The target is copper resistance protein CopC from Ponticaulis, possibly a single domain of it.

Target sequence: MTFSLWIQDLDYNNVVDQPVESASPAISLLNEYDWPPHLQKFEASGGIQGEACPPVLGVTDQKTESWITLLPKTDGSYHISWNMISDGGANAATGDRQGVGHADAEFAIRCFMARDTDWLREHI

Starting minibinder sequence: NKRRRYKARAYLTKLIFLAAGLGLSPEEIEEIMEMWREAMEEIEDIPDDEEWERRFEEAFRRILEEVRRRGEEEERRRRRRR

The predicted pose of the binder on its target:
């Protein structure tokens, strides 16, 4: 089954969009992408209350349309939002948490791509 | 239409992170997501891209205003509890 790994920029466009089969490429991209210039521009434009799109990394489950999105913060934490759909749309769960540490952000991606909601419901 | 789908995703992401930043509950965030889904369904069949863009912008501004309105109402609730 295929996921879509993406990064969107301040102008609401994708600067990365690729199929992935596992968490490793998503975690590698999260760690290797040059976030600071994009975050600085975002905050200079008024941040989340301004007009610009937050620069986020996202993973979309192409089978279910579930998704997880991560907004890195300049203090090294993450704001994470997720929506998990199962049973043909009969079950849905969502979460949103600010101040998530880096190790937990990596683990959240792993849990999402394993389609395992238990940890996400408890911690995010 | 891939371009339209990507744009709708990007703007939904904006709405969700804004709603969370304003202190809206997970249940309220789910309501915002549903409003967005319904709005995008109303315009998905518009064949003309320029007309689709106008209708998309109208929907975004409407739902953005609702998110901001709910954020101000939440701020007033916090003040009353003090």
């Amino acid at each position: 089954m295929t996921f879509s790994l993406w990064i969107q920029d301040l102008d609401y466009n994708n600067v990365v969009d690729q199929p992935v089969e596992s968490a490793s490429p998503a975690i590698s991209l999260l760690n290797e992408y040059d976030w600071p210039p994009h975050l600085q521009k975002f905050e200079a434009s008024g941040g989340i209350q301004g007009e610009a799109c937050p620069p986020v990394l996202g993973v979309t489950d192409q089978k279910t349309e579930s998704w997880i999105t991560l907004l890195p913060k300049t203090d090294g934490s993450y704001h994470i939002s997720w929506n998990m759909i199962s049973d043909g749309g009969a079950n849905a769960a969502t979460g949103d948490r600010q101040g998530v540490g880096h190790a937990d952000a990596e683990f959240a991606i792993r849990c999402f791509m394993a389609r395992d909601t238990d940890w996400l419901r408890e911690h995010i | 239409n891939k371009r339209r789908r990507y744009k709708a995703r990007a703007y939904l992401t904006k709405l969700i992170f804004l709603a969370a930043g304003l202190g809206l509950s997970p249940e309220e965030i789910e309501e915002i997501m549903e409003m967005w889904r319904e709005a995008m369904e109303e315009i998905e069949d518009i064949p003309d891209d320029e007309e689709w863009e106008r209708r998309f912008e109208e929907a975004f501004r409407r739902i953005l205003e609702e998110v901001r309105r709910r954020g101000e109402e939440e701020e007033r609730r916090r003040r009353r509890r003090r």

All structures and binding effects described here are predicted by computation; none comes from an experiment.

## Variant 1: A20L+P26V

Binder Ala20 grazes target His79, Asp96 and Gln98, while binder Pro26 just reaches target Thr94. The variant is far inferior by the score, so the start remains the best design so far. Leu20 packs against Asp96 and Val26 against Thr94, but binder Leu18 loses target Ile48. Leucine may crowd this polar patch, though neither replacement is tested alone.

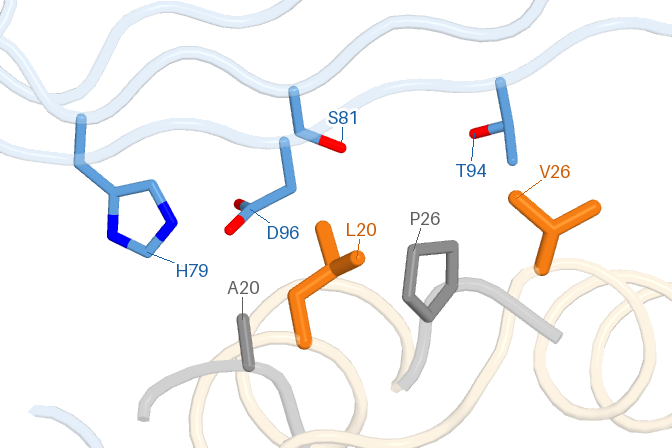
A20L+P26V near target His79, Ser81, Thr94 and Asp96, with old side chains gray, new ones orange and target residues blue. These views use one predicted model apiece and draw its polar contacts as dashes; the text counts only contacts that most of the models share.

## Variant 2: E42A

Binder Glu42, on helix 2, has no lasting target contact. The score is essentially unchanged, and the replacement is not kept. Ala42 is equally detached, which probably explains the tolerance.

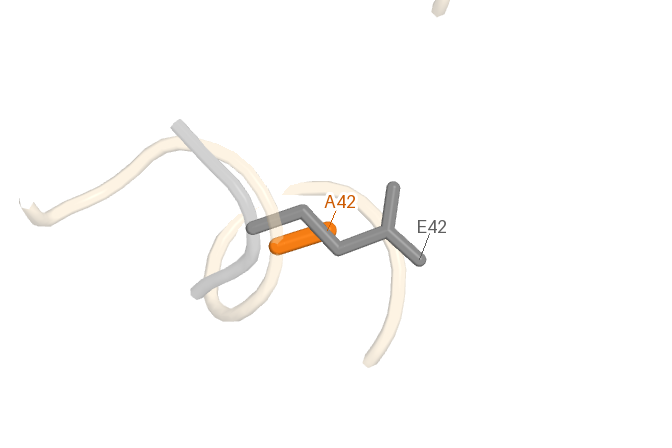
E42A, with no target residue near enough to draw.

## Variant 3: Y6F

Binder Tyr6 rests against target Asp17 and hydrogen-bonds to it. The variant is level with the start, which stays. Phe6 retains the packing without the bond, suggesting that the hydroxyl is dispensable.

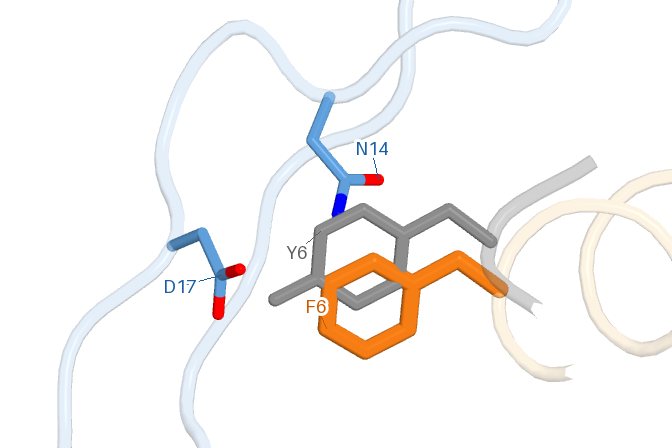
Y6F beside target Asn14 and Asp17.

## Variant 4: F17W+L22I

Binder Phe17, on helix 1, lies against target Ile48, Pro54, Val56, Thr69, Leu71 and His79; binder Leu22 brushes target Gln49. By the score, this pair is far inferior and is discarded. Trp17 reaches target Lys73 but loses Pro54, Val56 and Thr69. Ile22 makes no steady contact, and binder Leu18 and Arg68 release Gln49. The larger ring may fit poorly, although L22I could share the blame.

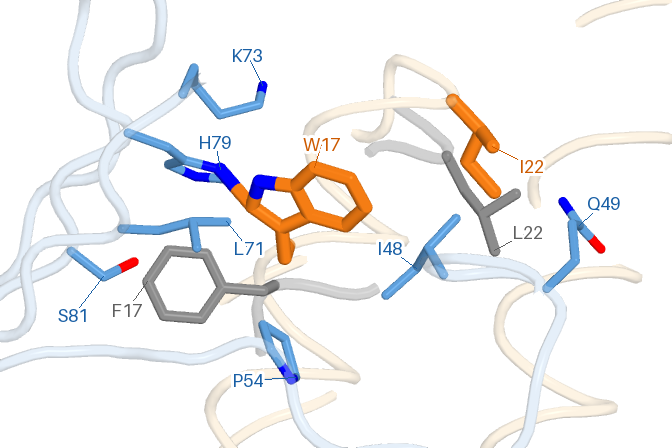
F17W+L22I with target Ile48, Gln49, Pro54, Leu71, Lys73 and His79.

## Variant 5: F17S+F60Y

Binder Phe17 covers that largely nonpolar patch, and binder Phe60 only skims target Tyr12. The result is inferior by the score and is dropped. Ser17 holds just target Ile48 and Pro54, while Tyr60 remains marginal. Losing the ring's packing is the likelier cause.

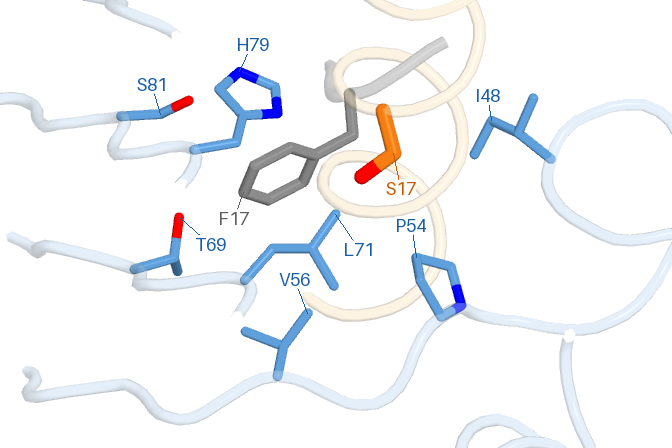
F17S among target Ile48, Pro54, Val56, Thr69, Leu71 and His79.

## Variant 6: L18K+E30L

Binder Leu18 contacts target Ile48 and Gln49, and binder Glu30 contacts target Thr94. This variant is inferior to the start by the score and is set aside. Lys18 hydrogen-bonds to the Ile48 backbone but gives up Gln49; Leu30 still meets Thr94. Binder Lys14 also loses its bond to the target Ala52 backbone. A second lysine beside this loop may disturb the first, but the replacements are not separated.

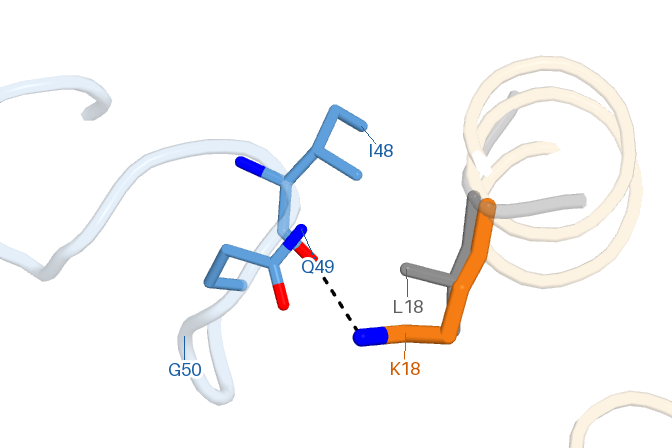
L18K beside target Ile48, Gln49 and Gly50.

## Variant 7: A10I

Binder Ala10 sits against target Tyr12. The score hardly moves, so alanine stays. Ile10 adds target Asn13, and binder Arg68 gains a salt bridge to target Glu51. There seems to be room for a larger side chain, but no reward.

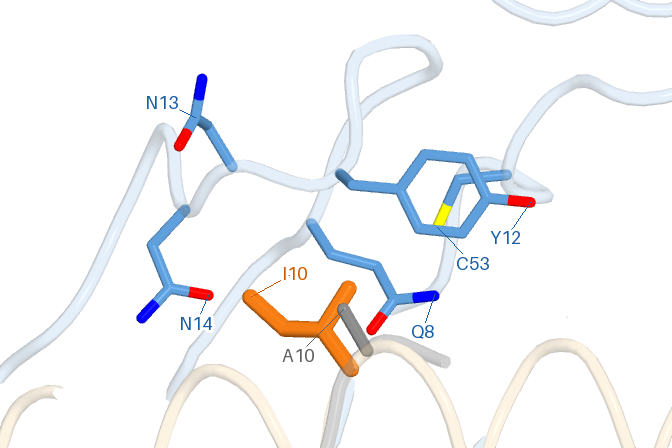
A10I near target Gln8, Tyr12, Asn13, Asn14 and Cys53.

## Variant 8: F17E

The ring of binder Phe17 spans the patch around target Val56 and Leu71. Glutamate is inferior by the score and is not retained. It forms a salt bridge with target Lys73 and a hydrogen bond with His79, yet abandons Pro54, Val56 and Thr69. The polar bonds apparently cannot repay the lost packing and the cost of partly burying a charge.

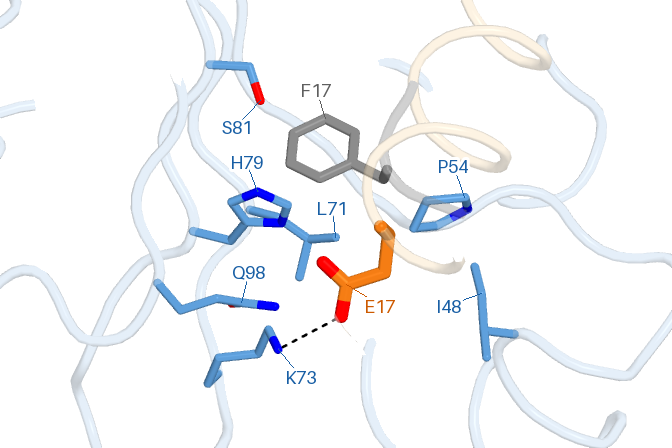
F17E with target Ile48, Pro54, Leu71, Lys73 and His79.

## Variant 9: R61K

Binder Arg61, on helix 3, forms a salt bridge with target Glu51. The variant ties with the start, which is kept. Lys61 has no steady target contact, so the bridge probably contributes little, as is common for exposed charge pairs.

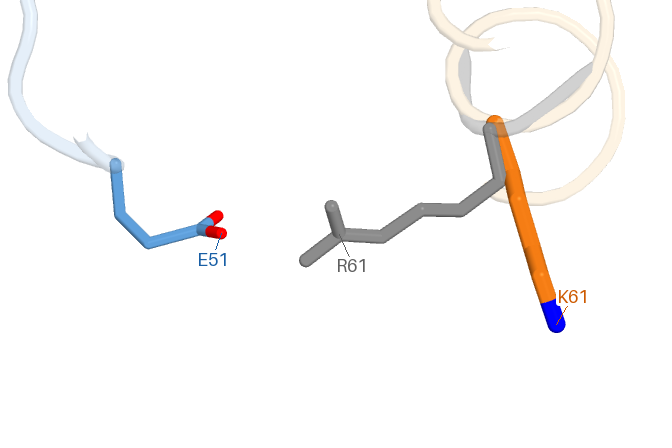
R61K near target Glu51.

## Variant 10: I16L

Binder Ile16 leans on target Trp67. No real change in the score follows, and isoleucine stays. Leu16 makes the same contact, so either aliphatic shape appears to suit the tryptophan ring.

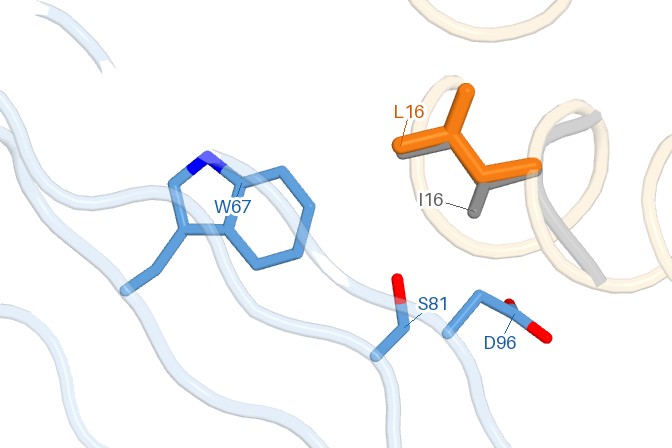
I16L near target Trp67, Ser81 and Asp96.

## Variant 11: A20R+R61N

Binder Ala20 lightly touches target His79, Asp96 and Gln98, and binder Arg61 pairs with target Glu51. The combination is far inferior by the score and is dropped. Arg20 hydrogen-bonds to target Thr94 and packs against Asp96, which binder Ile29 loses; Asn61 has no steady contact. Since R61K sheds the same salt bridge harmlessly, bulk at position 20 is the stronger suspect, though unproven.

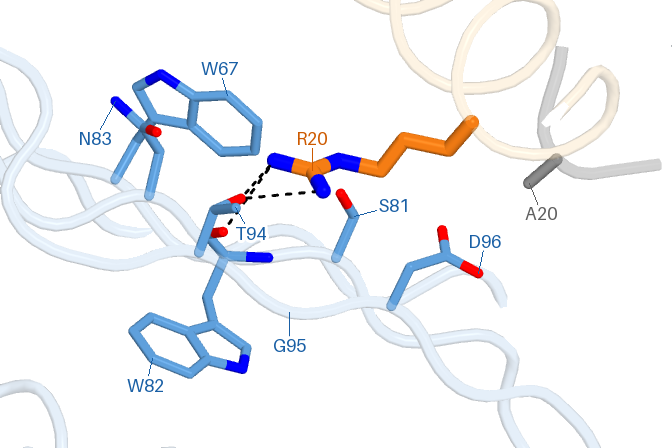
A20R near target Trp67, Ser81, Asn83, Thr94 and Asp96.

## Variant 12: F17E+F60I

Binder Phe17 occupies the patch around target Leu71, while binder Phe60 is just within reach of target Tyr12. By the score the variant is inferior, and the start stands. Glu17 again trades packing for bonds to target Lys73 and His79, and Ile60 leaves the target. F17E is inferior alone, so it could account for the result.

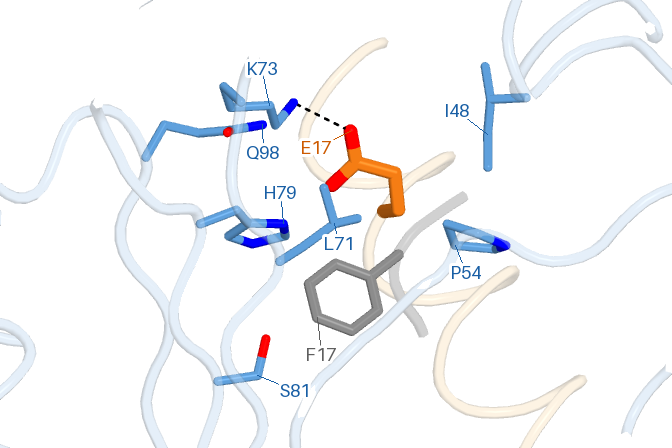
F17E among target Ile48, Pro54, Leu71, Lys73 and His79.

## Variant 13: R9K+A10G

Binder Arg9 lies against target Trp6, and binder Ala10 against target Tyr12. The pair proves inferior by the score and is not carried forward. Lys9 keeps Trp6, while Gly10 exchanges Tyr12 for a backbone hydrogen bond to target Gln8. Glycine may loosen helix 1, or lysine may cover the tryptophan less well than arginine's flat tip.

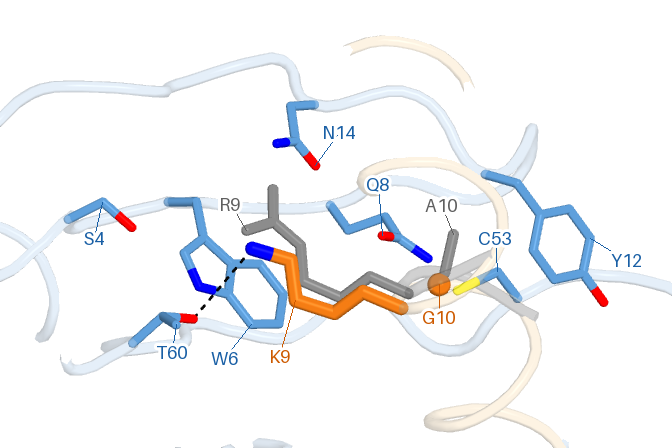
R9K+A10G near target Trp6, Gln8, Tyr12, Asn14 and Cys53.

## Variant 14: I29K

Binder Ile29, on helix 2, packs against target Asp96. The variant is superior by the score and becomes the best design so far. Lys29 hydrogen-bonds to target Ser81 and Thr94 and to the backbones of Trp82 and Gly95. Its amino group likely satisfies a cluster of oxygens that isoleucine cannot bond with. Elsewhere, binder Phe17 loses target Pro54.

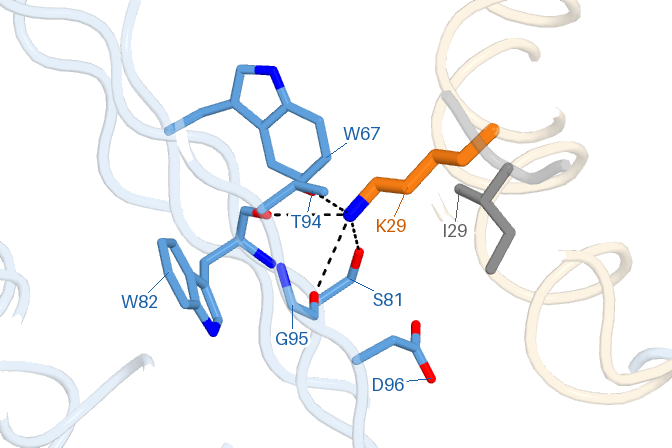
I29K with target Trp67, Ser81, Trp82, Thr94, Gly95 and Asp96.

## Variant 15: R9K

In the design carrying I29K, binder Arg9 packs against target Trp6 and hydrogen-bonds to target Asn14. Lysine is far inferior by the score, so arginine stays. Lys9 still touches Trp6 but loses Asn14, and binder Phe17 loses target Ile80. Arginine's broad guanidinium group can probably lie on the ring and donate a hydrogen bond at once, which charge alone cannot reproduce.

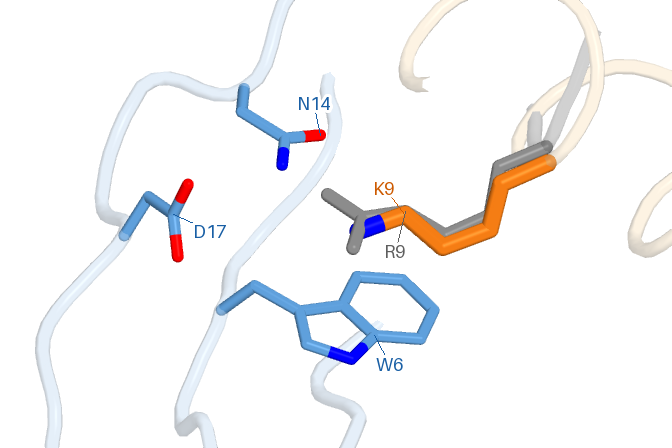
R9K beside target Trp6, Asn14 and Asp17.

## Variant 16: G21D+P26L

Binder Gly21 makes only glancing contact with target His79 and Gln98, as does binder Pro26 with target Thr94. Superior by the score, this variant joins both replacements to I29K in the best design so far. Asp21 packs against target Ile48 and hydrogen-bonds to Gln49. Leu26 covers Thr94 and target Gly95, and binder Glu30 regains Thr94. Each plausibly extends the interface, but their shares are unknown.

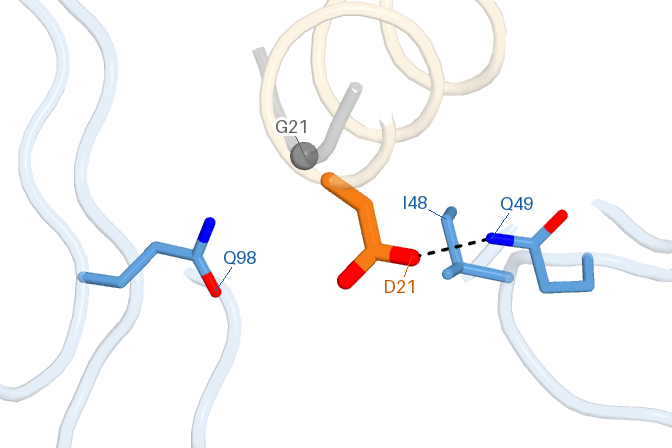
G21D near target Ile48, Gln49 and Gln98.

## Variant 17: F17M

Binder Phe17 now contacts target Ile48, Val56, Thr69, Leu71, His79, Ile80 and Ser81. Methionine is inferior by the score to the best design so far and is not adopted. Met17 keeps most partners but misses Ile80 and Ser81, and binder Ile16 loses target Trp67. A flexible chain seems to fill this site less well than a rigid phenyl ring.

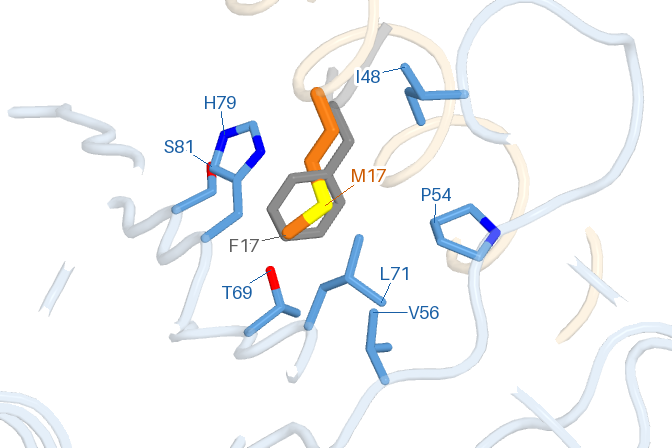
F17M among target Ile48, Val56, Thr69, Leu71, His79 and Ser81.

## What the predictions favor

The best design overall is variant 16, carrying G21D+P26L+I29K. It is far superior to the start by the score, and its interface is predicted with confidence.

Final sequence: NKRRRYKARAYLTKLIFLAADLGLSLEEKEEIMEMWREAMEEIEDIPDDEEWERRFEEAFRRILEEVRRRGEEEERRRRRRR

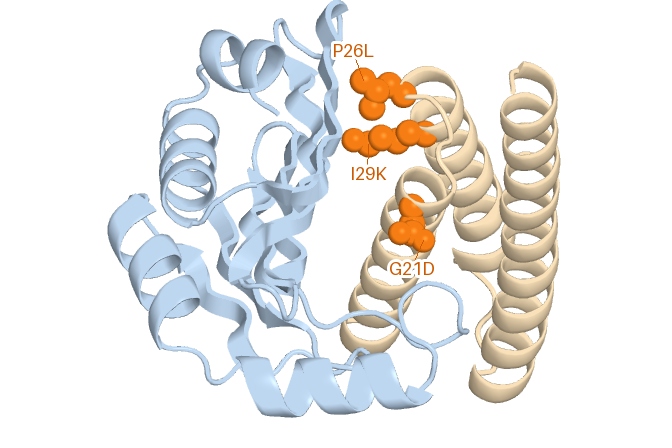
The final complex, with the target pale blue, the binder pale orange and side chains that differ from the start as orange spheres.

On binder helix 1, the predictions favor phenylalanine at 17, against the target strands bearing Val56, Thr69, Leu71 and His79, and arginine at 9, against target Trp6. Binder Lys14 bonds to the backbone of the target's Ile48–Ala52 loop, though it is never varied. On helix 2, they favor lysine at 29, facing the oxygens around target Ser81 and Thr94. Binder Asp21 and Leu26 are favored as a pair.

The binder has latitude elsewhere: tyrosine or phenylalanine at 6, alanine or isoleucine at 10, isoleucine or leucine at 16, glutamate or alanine at 42, and arginine or lysine at 61.

The predictions argue against lysine at 9 and against glutamate or methionine at 17. On the weaker evidence of paired replacements, they also discourage serine or tryptophan at 17, bulky residues at 20, lysine at 18 and glycine at 10.